The nanobody covered a patch of bacterial NADPH-dependent 7-cyano-7-deazaguanine reductase made up of a short proline-leucine-threonine loop, its flanking strands, a neighboring strand and loop, and part of a helix.

Target sequence: MAALTPSKTIESFPNPHPDNTYTIQFSTQEFTTLCPLTGQPDFASIHVEYCPGEKCLESKSIKQFLWSFRDEGNFHEDVTNLILNEMVRACQPKWMVVTGHFNARGGIDFIIKARHDAK

Starting nanobody, numbered sequentially rather than by an antibody scheme: QVQLVESGGGLVQPGGRLRLSCAASGFTSSILSMQWYRQSPGTERELVAAILISSGITDYGDSVKGRFTISRDNAKTTVYLEMNSLKPEDTATYYCSALLRFRRYWGRGTQVTVSS

Predicted structure:
């Protein structure tokens, strides 16, 4: 019996169809991190869409990775870009977009979209 | 060694004032923000005041707005809580907190008691 452990390590596996052009999407409504000012929990949804190159992101490690931010203080812009950068590092996609939807105080919702395109 | 050390708590009469200090030392990474939280027995910790270290932007709990002020020194290593017009319901243990990008630290707390 193993407890779920947060981890900044993202696993990947070989793309089973590297010659095809296709997209993979996944999302969570349960992302949380700490407000960088107050230290109170911020809640968000994270949506990721990418076109795999040689590797695909492994789904259990994605969950562990996203869970690893819950005790860290992050600006919305920073954490959205950090998620993009680590996922890109893990699978080197043809392109990837990470979208963070944050419920900000004062009735303003923030939507942050960060994009990577392979050179 | 990372430390947050609160001081300045004590016993004060209603309507009185106190100044709390929280000295941060041993931090090797930049502190994003510091906060004061408080807790009375049988309750959860509640936010009292917060300050973003780089910009000085602040926020306050509703019950203390207009009475308490958070500030920081020029070296950005100490934060203060000026507490005016103290009420019996302000009686609590006051905790300093420092929030870094990747971790949060808590002080041991200082007791504030407001009573006749």
């Amino acid at each position: 019996m193993a407890a779920l452990t947060p981890s900044k390590t993202i696993e990947s596996f070989p793309n089973p169809h590297p010659d095809n052009t296709y997209t993979i999407q996944f999302s969570t409504q349960e992302f949380t991190t700490l407000c960088p000012l107050t230290g109170q929990p911020d809640f968000a949804s994270i949506h990721v869409e990418y076109c795999p190159g040689e590797k695909c992101l492994e789904s259990k490690s994605i969950k562990q990775f996203l869970w690893s931010f819950r005790d860290e203080g992050n600006f919305h812009e920073d954490v959205t870009n950090l998620i993009l950068n680590e996922m890109v590092r893990a699978c080197q996609p043809k392109w990837m977009v990470v979208t963070g939807h944050f419920n900000a105080r004062g009735g303003i919702d923030f939507i942050i979209k960060a994009r990577h395109d392979a050179k | 060694q990372v430390q947050l050390v609160e001081s300045g708590g004590g016993l004060v009469q209603p309507g009185g004032r106190l100044r709390l200090s929280c000295a941060a030392s041993g931090f090797t990474s930049s502190i994003l923000s510091m906060q004061w939280y408080r807790q009375s027995p049988g309750t959860e910790r509640e936010l009292v005041a917060a300050i973003l270290i780089s910009s000085g932007i602040t926020d306050y709990g509703d019950s203390v707005k207009g009475r308490f002020t958070i500030s920081r020194d020029n070296a950005k290593t100490t934060v203060y809580l000026e507490m005016n017009s103290l009420k019996p319901e302000d009686t609590a243990t006051y905790y300093c907190s420092a929030l870094l990008r990747f971790r949060r630290y808590w002080g041991r707390g200082t007791q504030v008691t407001v009573s006749s």

All structures and binding effects here came from computation, not experiment.

In the starting model, the binder's Ser33, Gln35, Tyr37 and Arg104 hydrogen-bonded to the target backbone from Pro36 to Gly39, while CDR3 also reached target Glu72, Gly73 and Asp78. Each step edited the baseline, meaning the best nanobody so far, and was compared with it.

## Step 1: Positions 33 and 102

With asparagine in place of Ser33 and lysine in place of Phe102, predicted affinity fell sharply. Ser33, in CDR1, had bonded to the backbone of target Pro36 and Leu37, and Phe102, in CDR3, had rested against target Glu72. The variant could not be placed reliably, and neither edit could be singled out.

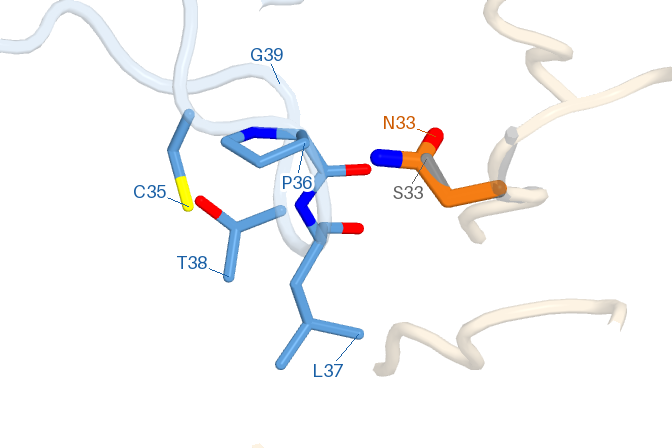
Asparagine in place of Ser33, overlaid on the baseline pose near target Pro36 and Leu37, with the old side chain gray, the new one orange and target residues blue. Here and below, any dashes link polar atoms that lie close in one sampled model; the text counts only contacts that most of the models share.

## Step 2: Positions 33 and 99

Glycine in place of Ser33 plus phenylalanine in place of Leu99 gave a variant predicted to bind far more weakly than the baseline. The pair removed serine's hydroxyl and enlarged a CDR3 side chain that had lain against target Pro36 and Gly73. No dependable pose emerged to explain the loss.

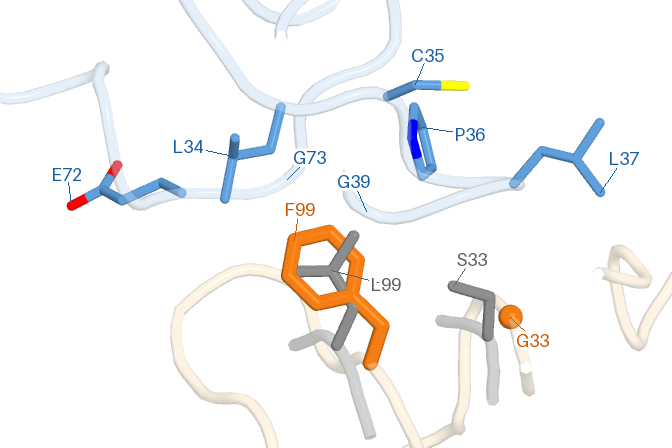
Phenylalanine at 99 and glycine at 33, with target Pro36, Leu37 and Gly73.

## Step 3: Positions 33 and 104

For the binder carrying threonine in place of Ser33 and isoleucine in place of Arg104, modelled association was strongly disfavored. Threonine kept a hydroxyl, but isoleucine's side chain could not reproduce the hydrogen bond from Arg104, in CDR3, to the backbone of target Gly39. That was a plausible cause, though the pose was uncertain and the edits came together.

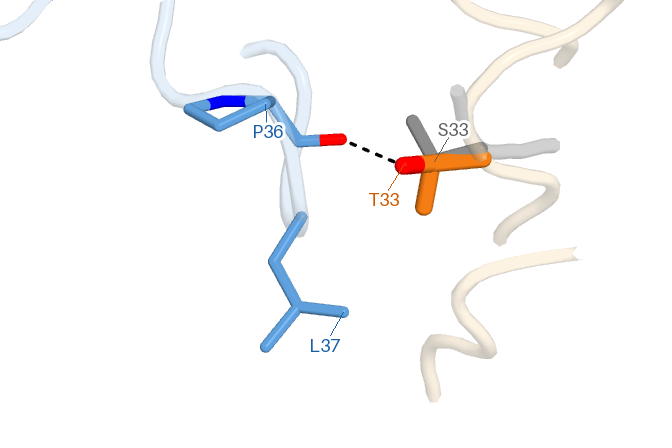
Threonine in place of Ser33, beside target Pro36 and Leu37.

## Step 4: Position 99

The model estimated that glutamate in place of Leu99 greatly diminished binding. It found no convincing complex, perhaps because a carboxylate is costly to strip of water, and leucine's target neighbors, Pro36 and Gly73, offered no compensating charge.

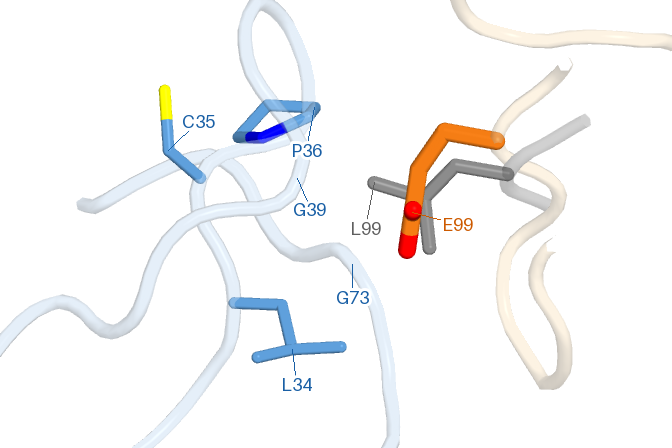
Glutamate in place of Leu99, near target Pro36 and Gly73.

## Step 5: Positions 32 and 99

With valine in place of Leu32 and phenylalanine in place of Leu99, predicted affinity went up, and both edits entered the baseline. In CDR1, the shorter valine only grazed target Pro36, where leucine had packed. The new ring lay against target Leu34, Gly39 and Gly73, and may have suited them because glycines leave backbone open to a flat side chain.

Elsewhere, binder Asp59 gained contact with target Thr38, and Ser33 lost its hold on target Leu37. The backbone hydrogen bond with target Gly73 passed from binder Arg101 to Phe102. The credit belonged to the pair, especially as Phe99 had fared badly alongside Gly33.

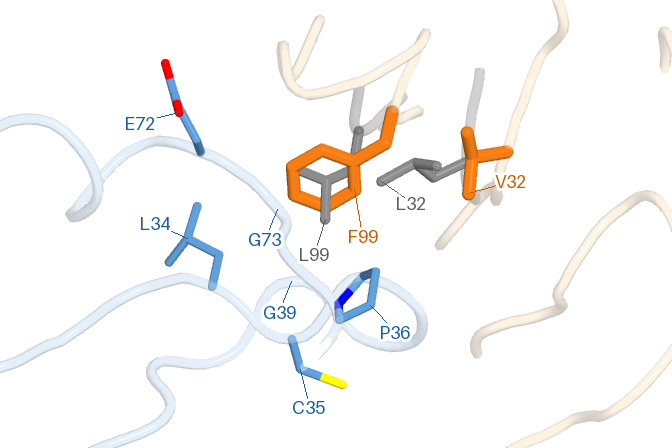
Phenylalanine at 99 and valine at 32, with target Leu34, Pro36, Gly39 and Gly73.

## Step 6: Positions 52 and 104

Against this baseline, a variant with alanine in place of Leu52 and lysine in place of Arg104 was predicted to bind much more weakly. Alanine trimmed a CDR2 side chain that had touched target Leu37. Lysine kept the charge near target Gly39 but lacked arginine's flat guanidinium group. With no reliable pose, either loss could have mattered.

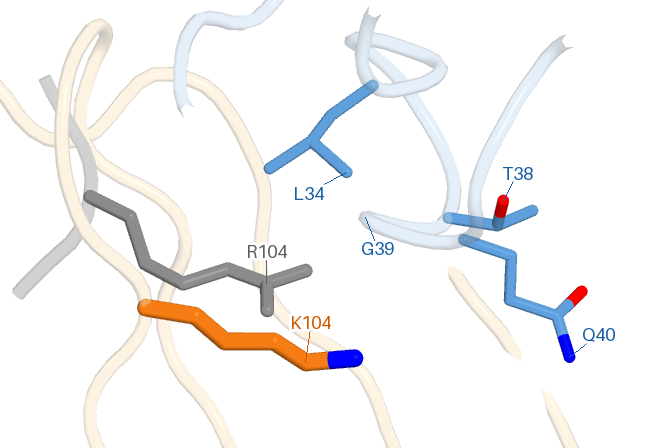
Lysine in place of Arg104, near target Thr38, Gly39 and Gln40.

## Step 7: Positions 57 and 104

With tyrosine in place of Ile57 and glutamine in place of Arg104, computed association was heavily disfavored. Ile57, in CDR2, had only brushed target Leu37. Glutamine can donate hydrogen bonds, but it may have been too short to reach target Gly39. The structure was too uncertain to confirm that.

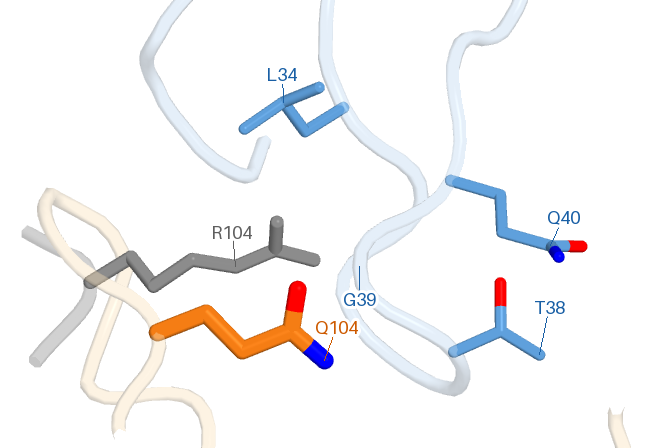
Glutamine in place of Arg104, near target Leu34 and Gly39.

## Step 8: Positions 99 and 104

Tyrosine in place of both Phe99 and Arg104 was estimated to weaken binding severely. One edit added a hydroxyl where the ring had met target Leu34, Gly39 and Gly73, and the other replaced the flexible donor to Gly39 with a stiff ring. The resulting complex was too doubtful to show which mattered.

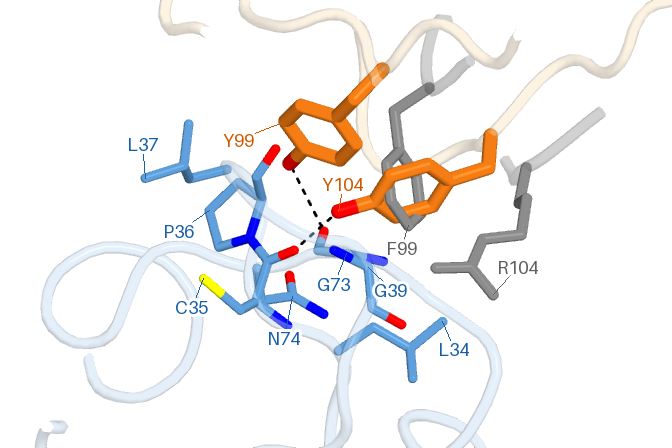
Tyrosines at 99 and 104, with target Leu34, Gly39 and Gly73.

## Step 9: Position 102

Predicted affinity rose with tyrosine in place of Phe102, and the edit was carried forward. The residue kept its packing against target Glu72 and Leu82 and its backbone bond with Gly73, while adding contact and a hydrogen bond to Asp78 on the target helix. Since only a hydroxyl had been added, its pairing with that carboxylate was the likely source of the gain.

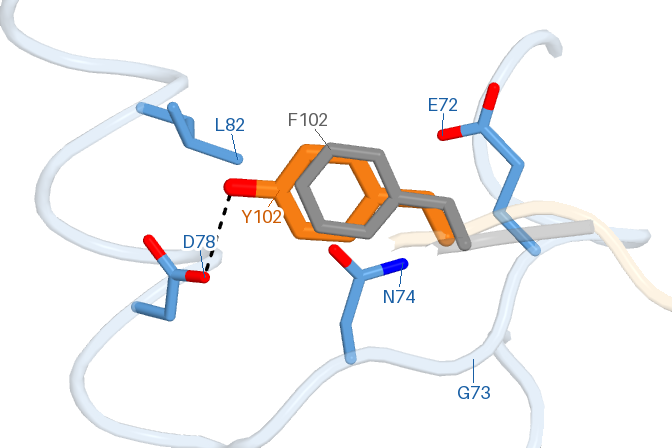
Tyrosine in place of Phe102, among target Glu72, Asp78 and Leu82.

## Step 10: Positions 33 and 52

Tryptophan in place of Ser33 with phenylalanine in place of Leu52 left predicted binding far weaker than the baseline's. Ser33 had still bonded to the backbone of target Pro36, while Leu52 had lightly touched target Pro36, Leu37 and Phe75. Two larger rings may have crowded the loop, although no trustworthy pose showed it.

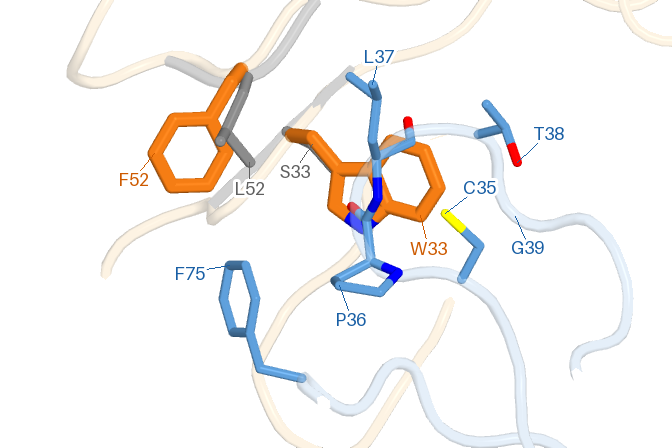
Tryptophan at 33 and phenylalanine at 52, overlaid on the baseline pose near target Pro36, Leu37 and Phe75.

## Step 11: Positions 99 and 104

For the binder with tyrosine in place of Phe99 and tryptophan in place of Arg104, modelled association was far less favorable. As in step 8, the ring beside target Leu34 gained a hydroxyl, the arginine bonded to target Gly39 was removed, and the binder's placement became unreliable. The two effects again could not be separated.

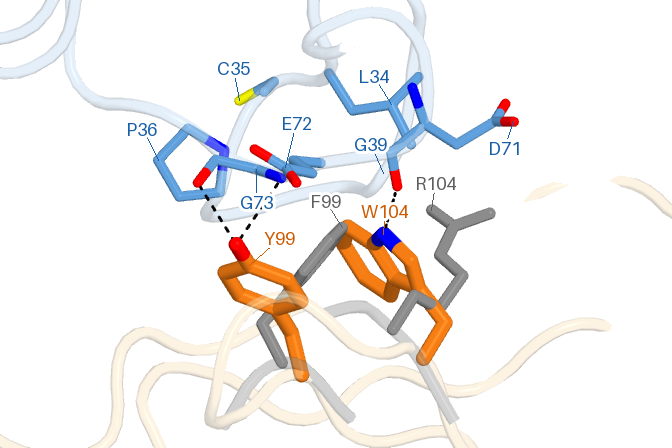
Tryptophan at 104 and tyrosine at 99, with target Leu34, Gly39 and Gly73.

## Step 12: Position 102

The model estimated that aspartate in place of Tyr102 diminished binding. The backbone bond with target Gly73 survived, but the contacts with target Asp78 and Leu82 disappeared, as did one between binder Val32 and target Phe75. The new carboxylate also sat close to target Glu72, so repulsion probably added to the cost of losing the ring.

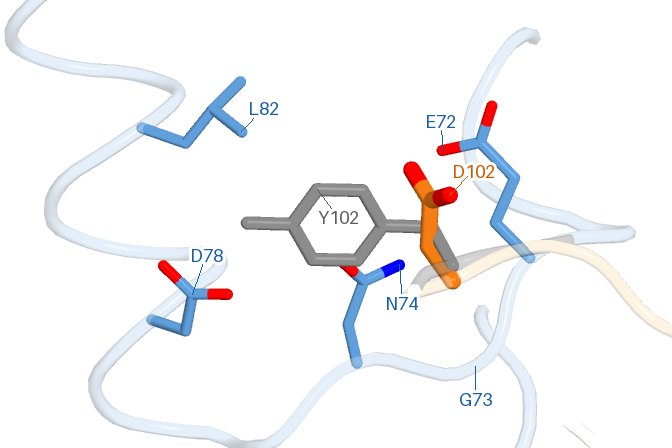
Aspartate in place of Tyr102, with target Glu72, Gly73 and Asp78.

## Step 13: Positions 32 and 35

With histidine in place of Val32 and valine in place of Gln35, predicted affinity dropped steeply. Of these CDR1 residues, Val32 had leaned on target Phe75, and Gln35 had touched target Thr38 and bonded to the backbone of Leu37. Valine's side chain cannot make that bond, but without a credible pose the histidine remained a suspect too.

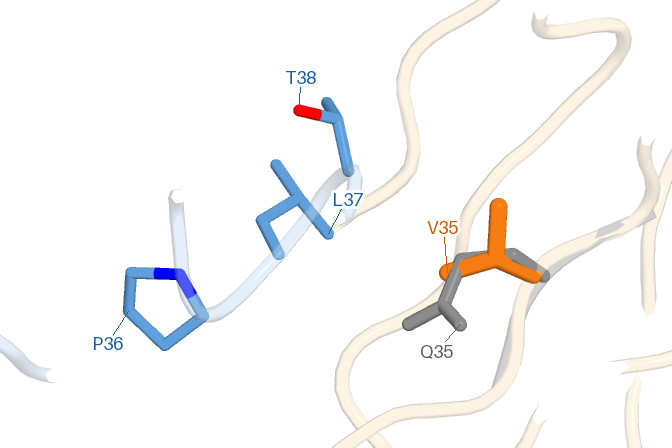
Valine in place of Gln35, overlaid on the baseline pose beside target Leu37 and Thr38.

## Step 14: Position 104

With serine in place of Arg104, the variant was expected to bind far more weakly than the baseline. Changing the arginine alone was enough to leave the pose unresolved. Serine was presumably too short to cover target Gly39 or bond to its backbone.

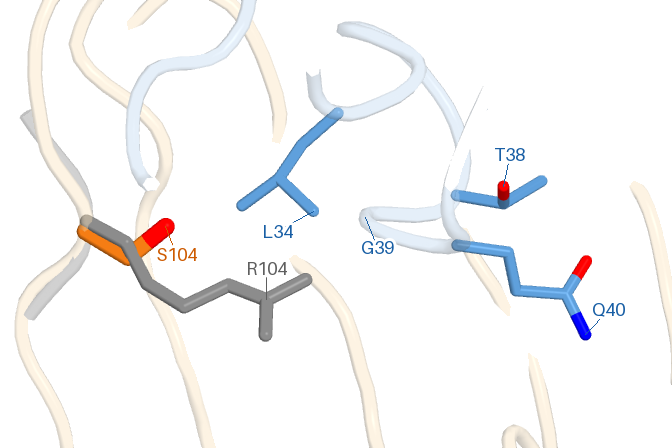
Serine in place of Arg104, overlaid on the baseline pose near target Gly39 and Gln40.

## Step 15: Position 102

For histidine in place of Tyr102, computed association was about on par with the baseline, so tyrosine stayed. Histidine lost the packing against target Asp78 and Leu82, but still touched Glu72 and kept the hydrogen bonds with Gly73 and Asp78. It added bonds to target Asn74 and the Gly73 backbone, which may have offset the smaller ring.

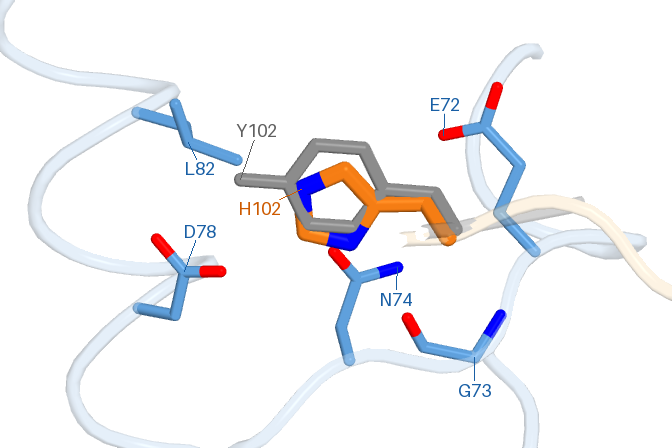
Histidine in place of Tyr102, with target Gly73, Asn74 and Asp78.

## Step 16: Positions 33 and 101

Glycine in place of both Ser33 and Arg101 was estimated to boost binding, and the pair joined the baseline. Position 33 gave up its bond to target Pro36, and position 101, which by then only skimmed target Gly73, kept no steady contact.

The gains appeared elsewhere: binder Gln35 bonded to the backbone of target Pro36 and packed against Leu37, and binder Leu52 settled against target Phe75. Removing side chains may have let these neighbors fit more closely. Gly33 and Phe99 had done poorly together in step 2, so the surrounding sequence evidently mattered.

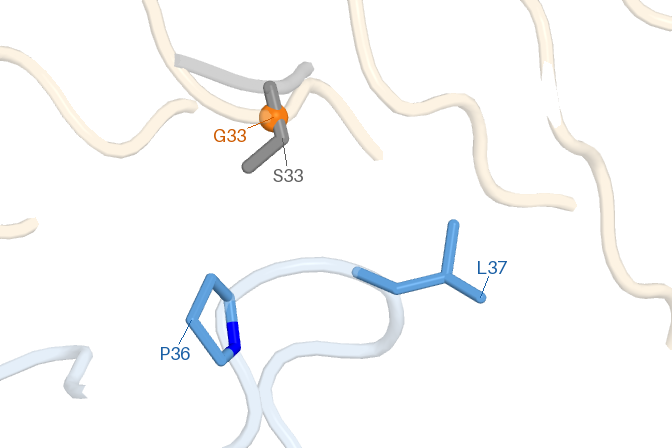
Glycine in place of Ser33, beside target Pro36 and Leu37.

## Step 17: Position 99

Predicted affinity plunged with valine in place of Phe99. The ring had spanned target Leu34, Pro36, Gly39 and Gly73. Valine, though nonpolar, was probably too short to bridge those two target segments, and no well-defined complex resulted.

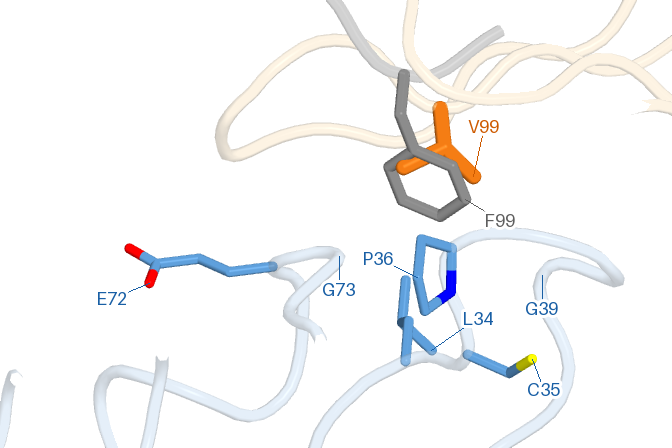
Valine in place of Phe99, with target Leu34, Pro36, Gly39 and Gly73.

## Step 18: Position 104

Histidine in place of Arg104 gave much weaker predicted binding than the baseline. The pose was uncertain, but histidine likely lacked the reach and geometry that had let arginine both lie on target Gly39 and bond to it.

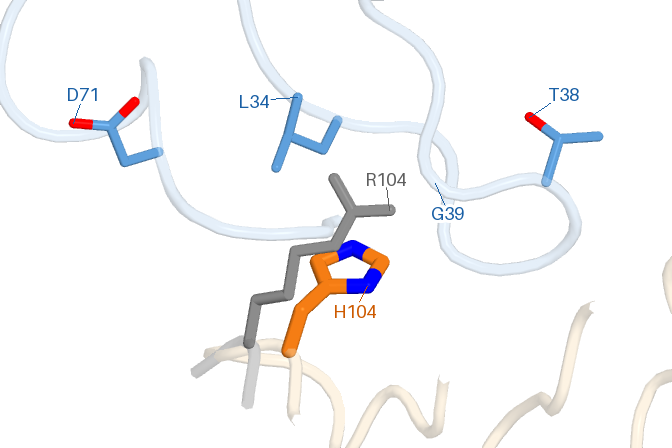
Histidine in place of Arg104, with target Leu34, Gly39 and Asp71.

## What the predictions favored

The best design came from step 16 and far surpassed the start in predicted binding. It carried Val32, Gly33, Phe99, Gly101 and Tyr102.

Final sequence: QVQLVESGGGLVQPGGRLRLSCAASGFTSSIVGMQWYRQSPGTERELVAAILISSGITDYGDSVKGRFTISRDNAKTTVYLEMNSLKPEDTATYYCSAFLGYRRYWGRGTQVTVSS

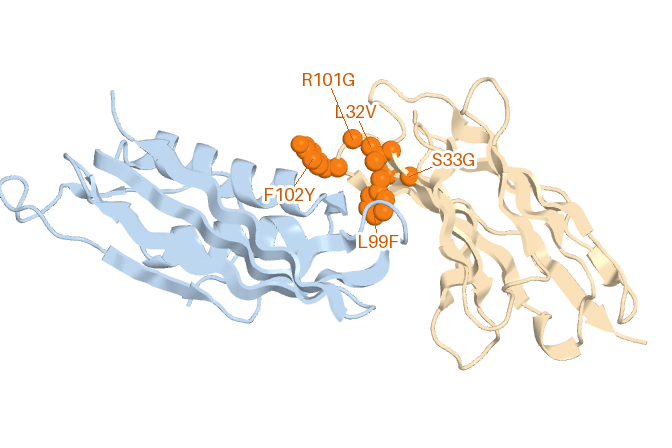
The final complex, with the target pale blue, the binder pale orange and side chains that differ from the start as orange spheres.

The predictions favored a binder that hydrogen-bonded to the target backbone from Pro36 to Gly39, here through binder Gln35, framework Tyr37 and Arg104. Around those bonds, binder Val32, Leu47, Ala50, Leu52 and Asp59 supplied mostly nonpolar packing against target Leu37, Thr38, Gln40 and Phe75.

In CDR3, they favored a large nonpolar side chain at 99, arginine at 104, and at 102 a ring able to hydrogen-bond to target Asp78, either tyrosine or histidine. Glycines at binder positions 33 and 101 helped as a pair in that setting.

The clearest things to avoid were glutamate or a short side chain at 99, an acid at 102, and replacing Arg104, since every variant without it fared far worse. Added bulk at 33 and 52 and the loss of Gln35 also looked unfavorable, though that evidence came only from paired edits.